Target, the bacterial acyl carrier protein AcpXL: MNVNEVYPKVSEIIADVLVIDQDDVTVDKSLIMDLGAESIDFLDLVFQLEKEFKIKIPRGQLEKNARGDLAEDEFEKGGALTERGLAALKSYLSEVPAERFKTNMKVNEIPMLFTVETFCKLVVSALQEQQAVEALA

Starting design, a 65-residue minibinder: NRERRERRYERAIEQFFQRLDEMEEEIARIEDPEERERAIREYNDFREYYGRIVYLELRRRRRRQ

Co-folded model of the target and the binder:
């Protein structure tokens, strides 16, 4: 599956979780900045996505994915991203315009970057991982 | 809008407690001490992260009823 294939259901779920019009849920929209999501809404969102697609998305998975192979102190120090951490984050969130990233970005600011496309990519990635597990069974 | 926000919080509160129950059940099934300790840390992290918001909202609703 790809982003275009999951987008209809992901956008429907986001609209339901945030109680907004699905027409407003386009791939470029930031959940927090554009659609009014708050931190607790991500809990409900992730849970609904897990049920719909039969996948697992642990808390902080997007941040963990962005960190990749970097050690924690290579990614952030004192709650702020390092230069390597920011570069890794930009690479992972390739769908997010570069001008939205700050040079002194805090770790707690990362969720403000997440777009509808970010969650579509997360679902696609989780489905691909589940498909690999099932092939081994 | 206040009604939409209240409905969002209501659902999120339900998911919070449901997830706690699921994590507790998973922890109860773990026999390996190191794996169980990691699962307990994840449980505590989840509970602390969302719990402050959820419990404050529940307190607010109780006082306004």
């Amino acid at each position: 599956m790809n982003v275009n294939e999951v987008y209809p259901k992901v956008s429907e779920i986001i609209a339901d979780v945030l109680v907004i019009d699905q027409d407003d849920v386009t791939v470029d929209k930031s959940l927090i900045m554009d659609l009014g999501a708050e931190s607790i809404d991500f809990l409900d969102l992730v849970f609904q996505l897990e049920k719909e697609f039969k996948i697992k998305i642990p808390r902080g998975q997007l941040e963990k994915n962005a960190r990749g192979d970097l050690a924690e102190d290579e990614f952030e120090k004192g709650g702020a991203l390092t230069e390597r951490g920011l570069a890794a984050l930009k690479s992972y969130l390739s769908e997010v315009p570069a001008e939205r990233f700050k040079t002194n970005m805090k770790v707690n600011e990362i969720p403000m970057l997440f777009t509808v496309e970010t969650f579509c990519k997360l679902v696609v990635s989780a489905l691909q991982e589940q498909q690999a597990v099932e092939a081994l069974a | 809008n206040r009604e939409r926000r209240e409905r969002r919080y209501e659902r999120a509160i339900e998911q919070f407690f449901q997830r706690l129950d699921e994590m507790e059940e998973e922890i109860a099934r773990i026999e390996d001490p190191e794996e169980r300790e990691r699962a307990i840390r994840e449980y505590n992290d989840f509970r602390e992260y969302y719990g402050r918001i959820v419990y404050l909202e529940l307190r607010r609703r109780r006082r306004r009823q």

The site on the target combined acidic residues (Asp16, Glu38, Asp41, Asp44, Glu50) with hydrophobic ones (Leu18, Val19, Ile40, Phe42, Leu43, Phe47) and a loop carrying Arg59. The binder's first helix covered most of it, while the second lay against Ile40, Leu43 and Arg59. All structures and outcomes here were computed, with no affinity measured.

## Round 1: Tyr49His

One would expect the Tyr49His variant to bind about as tightly as the starting design. In the binder's second helix, Tyr49 had rested against the target's Arg59. Histidine kept that contact and added a hydrogen bond, but without a net gain, so tyrosine stayed.

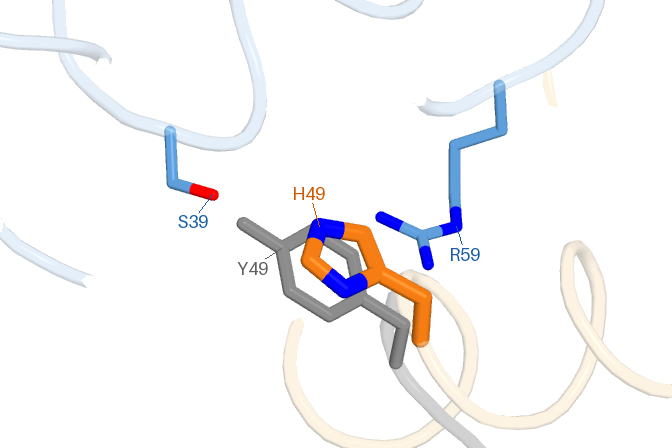
Tyr49His near the target's Ser39 and Arg59, with the old side chain gray, the new one orange and target residues blue. The close-ups each come from a single predicted structure, whose polar contacts are dashed; the description keeps to bonds found in a majority of the models.

## Round 2: Tyr50Arg

Tyr50Arg was likely a setback. The neighboring tyrosine had lain against the target's Leu43 and Arg59, and with arginine there the binder could not be placed reliably. Presumably a flexible, positive side chain was a poor match for a leucine and another arginine.

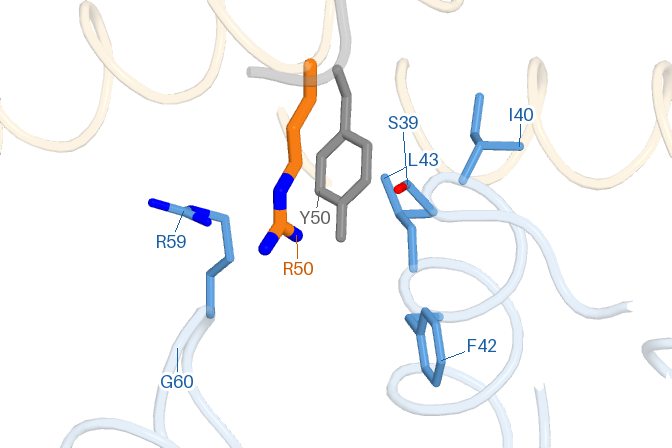
Tyr50Arg laid onto the earlier design's pose, near the target's Phe42, Leu43 and Arg59.

## Round 3: Phe16Ala

The Phe16Ala variant was predicted to bind less strongly. Phe16, in the binder's first helix, had also covered the target's Leu43, and the variant had no dependable docking position. Trimming the ring to a methyl group may have left a gap in the hydrophobic interface.

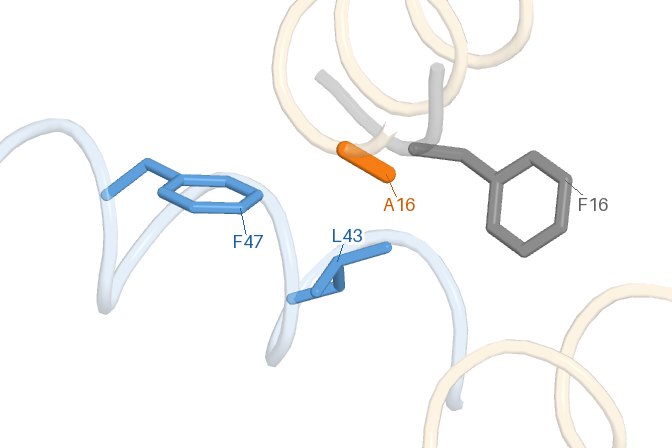
Phe16Ala beside the target's Leu43 and Phe47.

## Round 4: Arg5Gln

The modelled interaction was essentially unaffected by Arg5Gln, early in the first helix. A salt bridge to the target's Glu38 became a hydrogen bond, and the binder's Arg19 lost its bridge to the target's Glu50. A neutral polar partner seemed enough for Glu38 in this design, though arginine was retained.

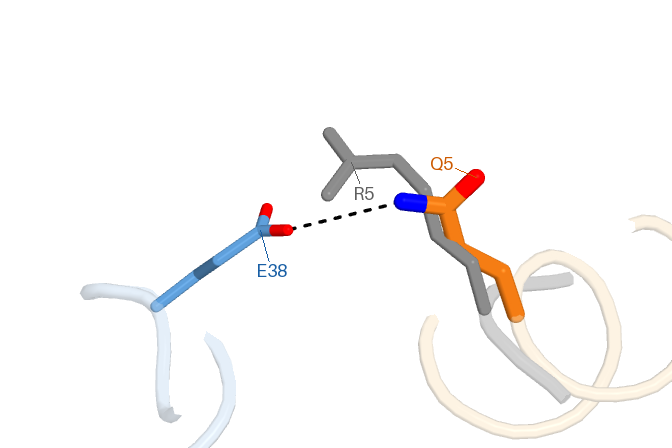
Arg5Gln beside the target's Glu38.

## Round 5: Tyr49Thr

The prediction for Tyr49Thr suggested poorer binding. Like histidine, threonine touched the target's Arg59 and hydrogen-bonded to it, but this time the binder's Tyr50 lost contact with that arginine. A flat ring at position 49 may support this corner better than a short, branched side chain.

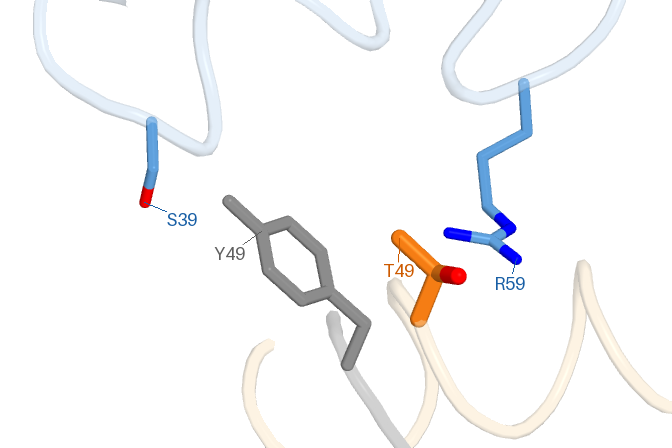
Tyr49Thr near the target's Ser39 and Arg59.

## Round 6: Arg8Glu

Arg8Glu produced looser predicted binding. From the first helix, Arg8 had lain across the target's Leu18 and Val19, hydrogen-bonded to the Gly36 backbone and paired with Asp41. Glutamate gave all that up and put a negative charge near the target's Asp16 and Asp44, where repulsion was a likely added cost.

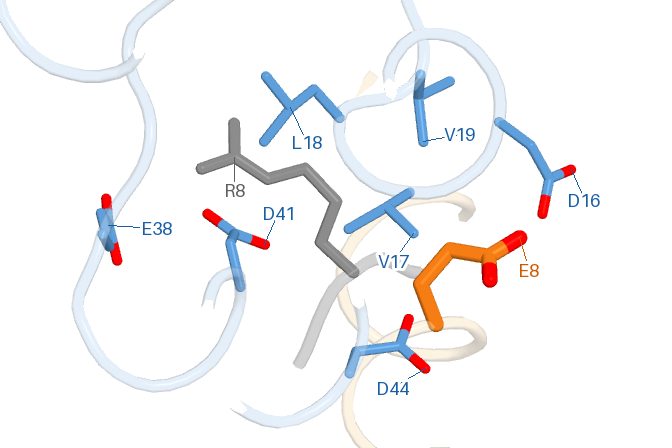
Arg8Glu among the target's Asp16, Leu18, Val19, Asp41 and Asp44.

## Round 7: Arg8Trp

One would expect Arg8Trp to bind more weakly than the best design so far, still the starting one. Of arginine's partners on the target, tryptophan kept only Val19, and the binder's Arg5 also let go of the target's Glu38. Hydrophobic bulk apparently could not stand in for a positive charge on this acidic surface.

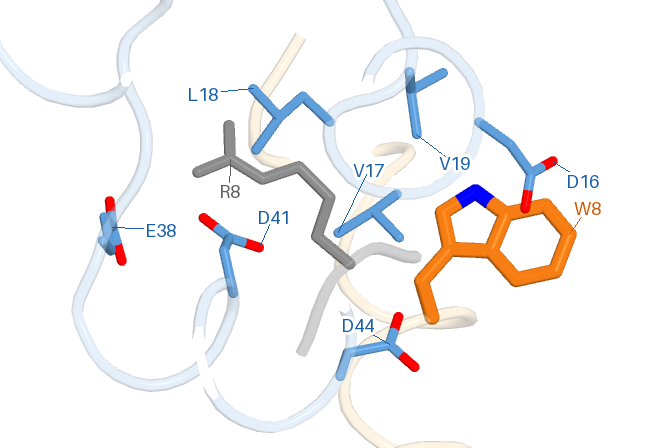
Arg8Trp near the target's Leu18, Val19, Asp41 and Asp44.

## Round 8: Arg29Ala

Arg29Ala was likely an improvement and was carried forward. Neither residue at this first-helix position touched the target consistently, although the binder's Arg8 gained a salt bridge to the target's Glu38. Alanine favors helices and may have steadied the fold, but the contacts offered no direct explanation.

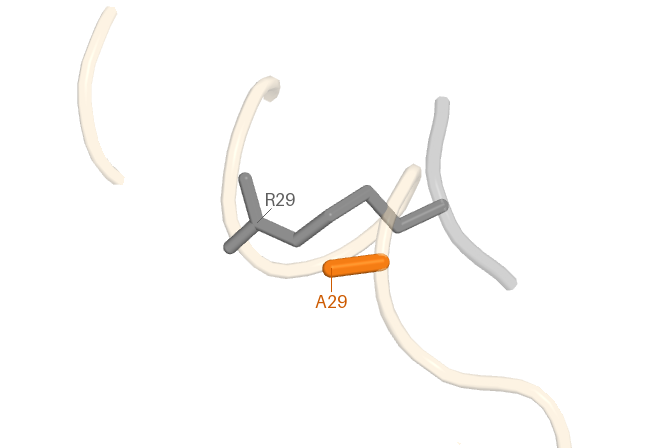
Arg29Ala, with no target residue close enough to be drawn.

## Round 9: Arg8Phe

The Arg8Phe variant was expected to bind far less strongly than the best design so far. Phenylalanine still touched the target's Val19, but lost Leu18 and the salt bridges to Glu38 and Asp41, and the binder moved on the target. Every replacement tried here had now fared worse, suggesting a need for arginine's charge and reach.

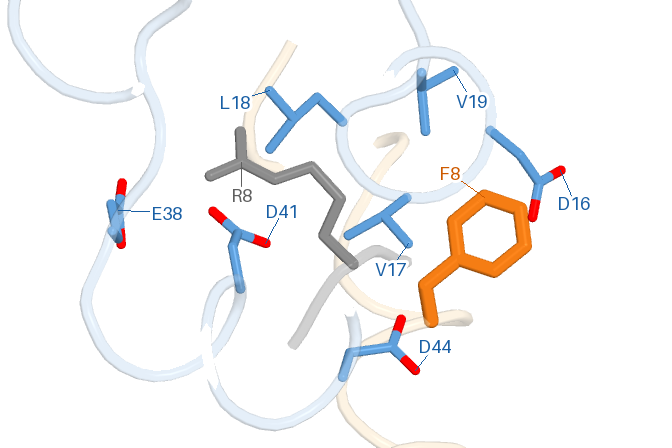
Arg8Phe near the target's Leu18, Val19, Glu38 and Asp41.

## Round 10: Tyr9His

The modelled interaction benefited from Tyr9His, which joined Arg29Ala in the best design so far. This first-helix tyrosine had touched the target's Ile40 and hydrogen-bonded to Glu38. Histidine stayed against Ile40 but bonded to Asp41 instead.

The neighboring arginines also rearranged. The binder's Arg5 left the target's Glu38, took over Leu18 and Val19 from the binder's Arg8, and reached the target's Gly36 backbone. The smaller ring may have let this end of the helix sit more comfortably.

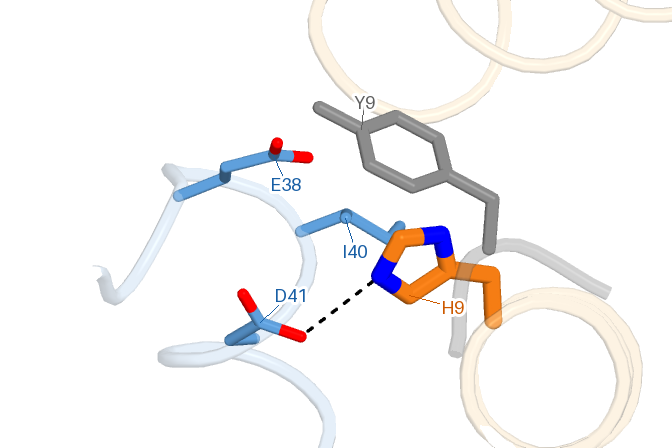
Tyr9His beside the target's Glu38, Ile40 and Asp41.

## Round 11: Tyr50Trp

The prediction for Tyr50Trp suggested much better binding, and it too was kept. Tryptophan preserved tyrosine's contacts with the target's Leu43 and Arg59 and extended to Phe42. Meanwhile the binder's Arg8 switched its salt bridge from the target's Asp16 to Asp44, and the binder's Arg11 lost its bridges to both. Given the earlier arginine result, broader aromatic coverage of the hydrophobic patch seemed the likeliest source of the gain.

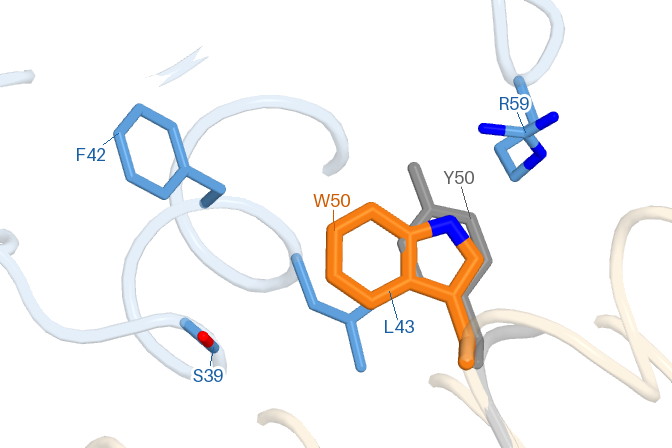
Tyr50Trp against the target's Phe42, Leu43 and Arg59.

## Round 12: Glu42Ala

Glu42Ala produced roughly equivalent predicted binding and was not adopted. This second-helix glutamate had only grazed the target's Pro58, and alanine made no lasting contact. The binder's Arg2 also lost its salt bridge to the target's Glu38, so neither interaction appeared essential.

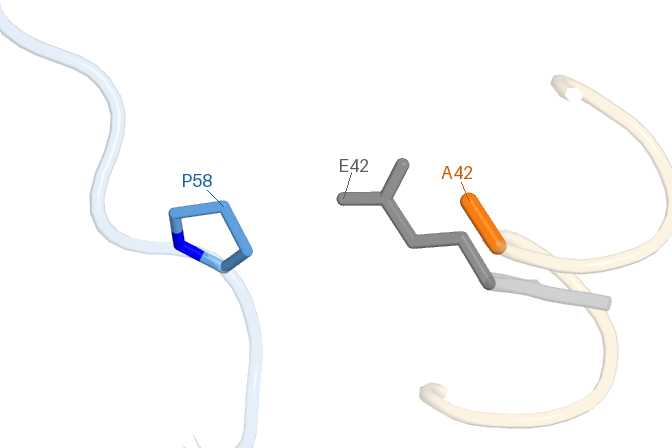
Glu42Ala near the target's Pro58.

## Round 13: Arg5Trp

One would expect Arg5Trp to bind far more weakly than the best design so far. By now Arg5 lay on the target's Leu18 and Val19, hydrogen-bonded to the Gly36 backbone and paired with Asp41. Tryptophan held none of these. The binder's Arg8 moved onto Leu18, Val19 and Gly36 but left Asp16, and the binder's Asn1 lost Val19. A bulky, uncharged ring seemed ill suited to this spot.

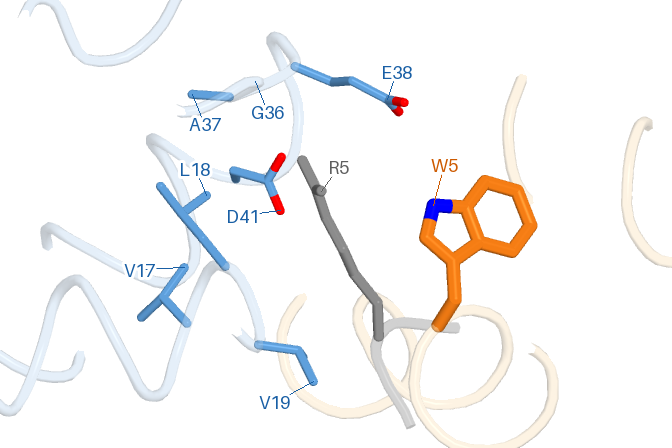
Arg5Trp near the target's Leu18, Val19, Gly36 and Asp41.

## Round 14: Glu26Arg

Glu26Arg was likely a wash, and glutamate stayed. This first-helix residue had only brushed the target's Lys56, and arginine put a like charge near it. Charges at the rim can often turn toward water, which may explain the tolerance.

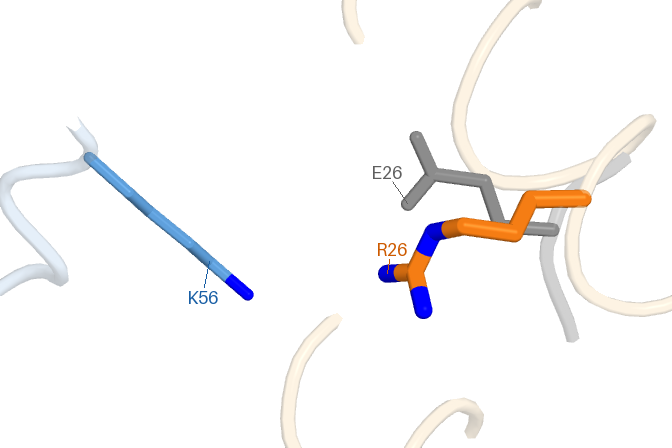
Glu26Arg near the target's Lys56.

## Round 15: Arg5Lys

The Arg5Lys variant was predicted to bind about as strongly as the best design so far, which stayed unchanged. Lysine lost the target's Leu18 and Gly36 but kept Val19 and the Asp41 salt bridge, while the binder's Arg11 regained the target's Asp16 and Asp44. A long, positive side chain appeared to be sufficient.

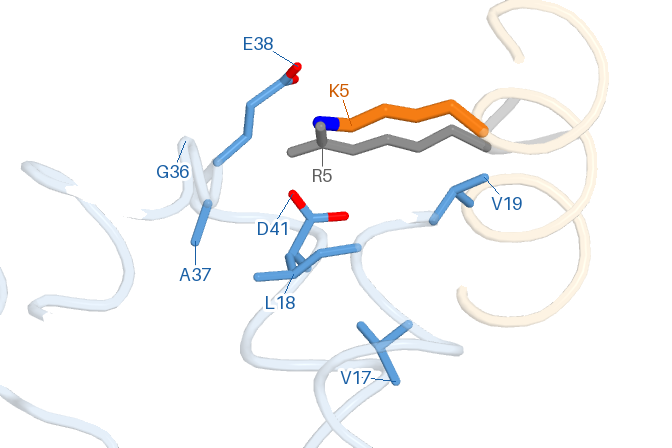
Arg5Lys near the target's Leu18, Val19, Gly36 and Asp41.

## Round 16: Arg5Gln

The modelled interaction suffered when Arg5Gln was tried in this later design. Glutamine found no stable partner, and although the binder's Arg8 took over the target's Leu18, Val19 and Asp41, it left Asp16. The same replacement had been harmless in round 4, when Arg5 only paired with Glu38. Its cost probably reflected the larger role Arg5 had acquired with Tyr9His.

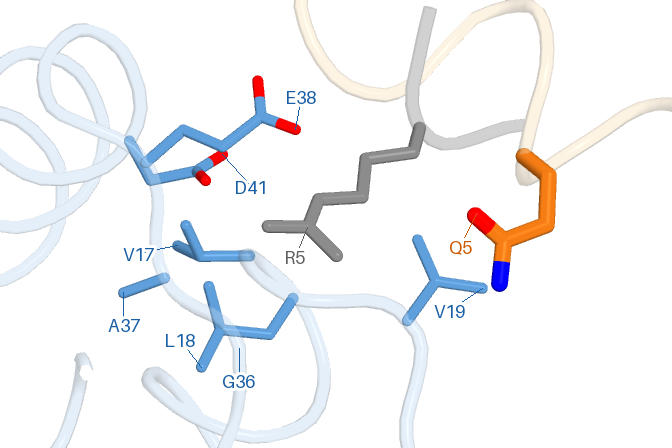
Arg5Gln near the target's Leu18, Val19, Gly36 and Asp41.

## The final design and the target's preferences

The best design overall carried Tyr9His, Arg29Ala and Tyr50Trp. It had a confidently modelled interface and was predicted to bind far better than the starting design.

Final design: NRERRERRHERAIEQFFQRLDEMEEEIAAIEDPEERERAIREYNDFREYWGRIVYLELRRRRRRQ

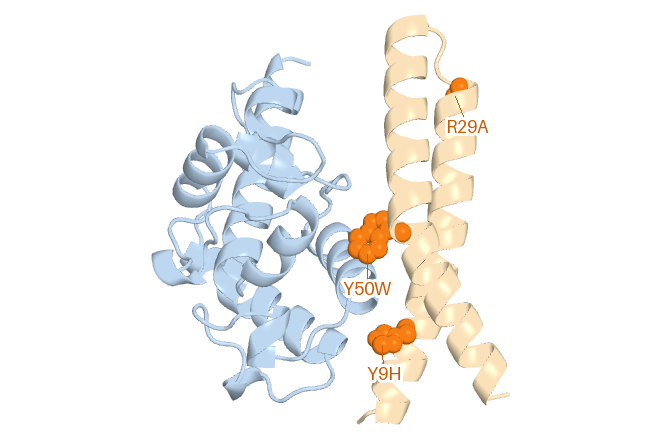
The final complex, with the target pale blue, the binder pale orange and the side chains that differ from the start as orange spheres.

The predictions favored aromatic cover over the target's hydrophobic patch: binder Trp50 against Phe42, Leu43 and Arg59, and binder Phe16 against Leu43. Beside the target's Arg59, position 49 accepted either tyrosine or histidine. The binder's Gln15, Arg19 and Phe46 met the target's Phe47, but were never varied.

On the acidic side, the predictions favored long, positive side chains: arginine at binder position 8 and arginine or lysine at 5, together engaging the target's Val19, Asp41 and Asp44. Histidine was preferred to tyrosine at position 9, beside the target's Ile40 and Asp41. Alanine at 29 helped for unclear reasons, while binder positions 26 and 42 tolerated the replacements tried.

The predictions argued against aromatics at binder positions 5 and 8, glutamate at 8, alanine at 16, threonine at 49 and arginine at 50, and against removing the charge at 5 once it paired with the target's Asp41.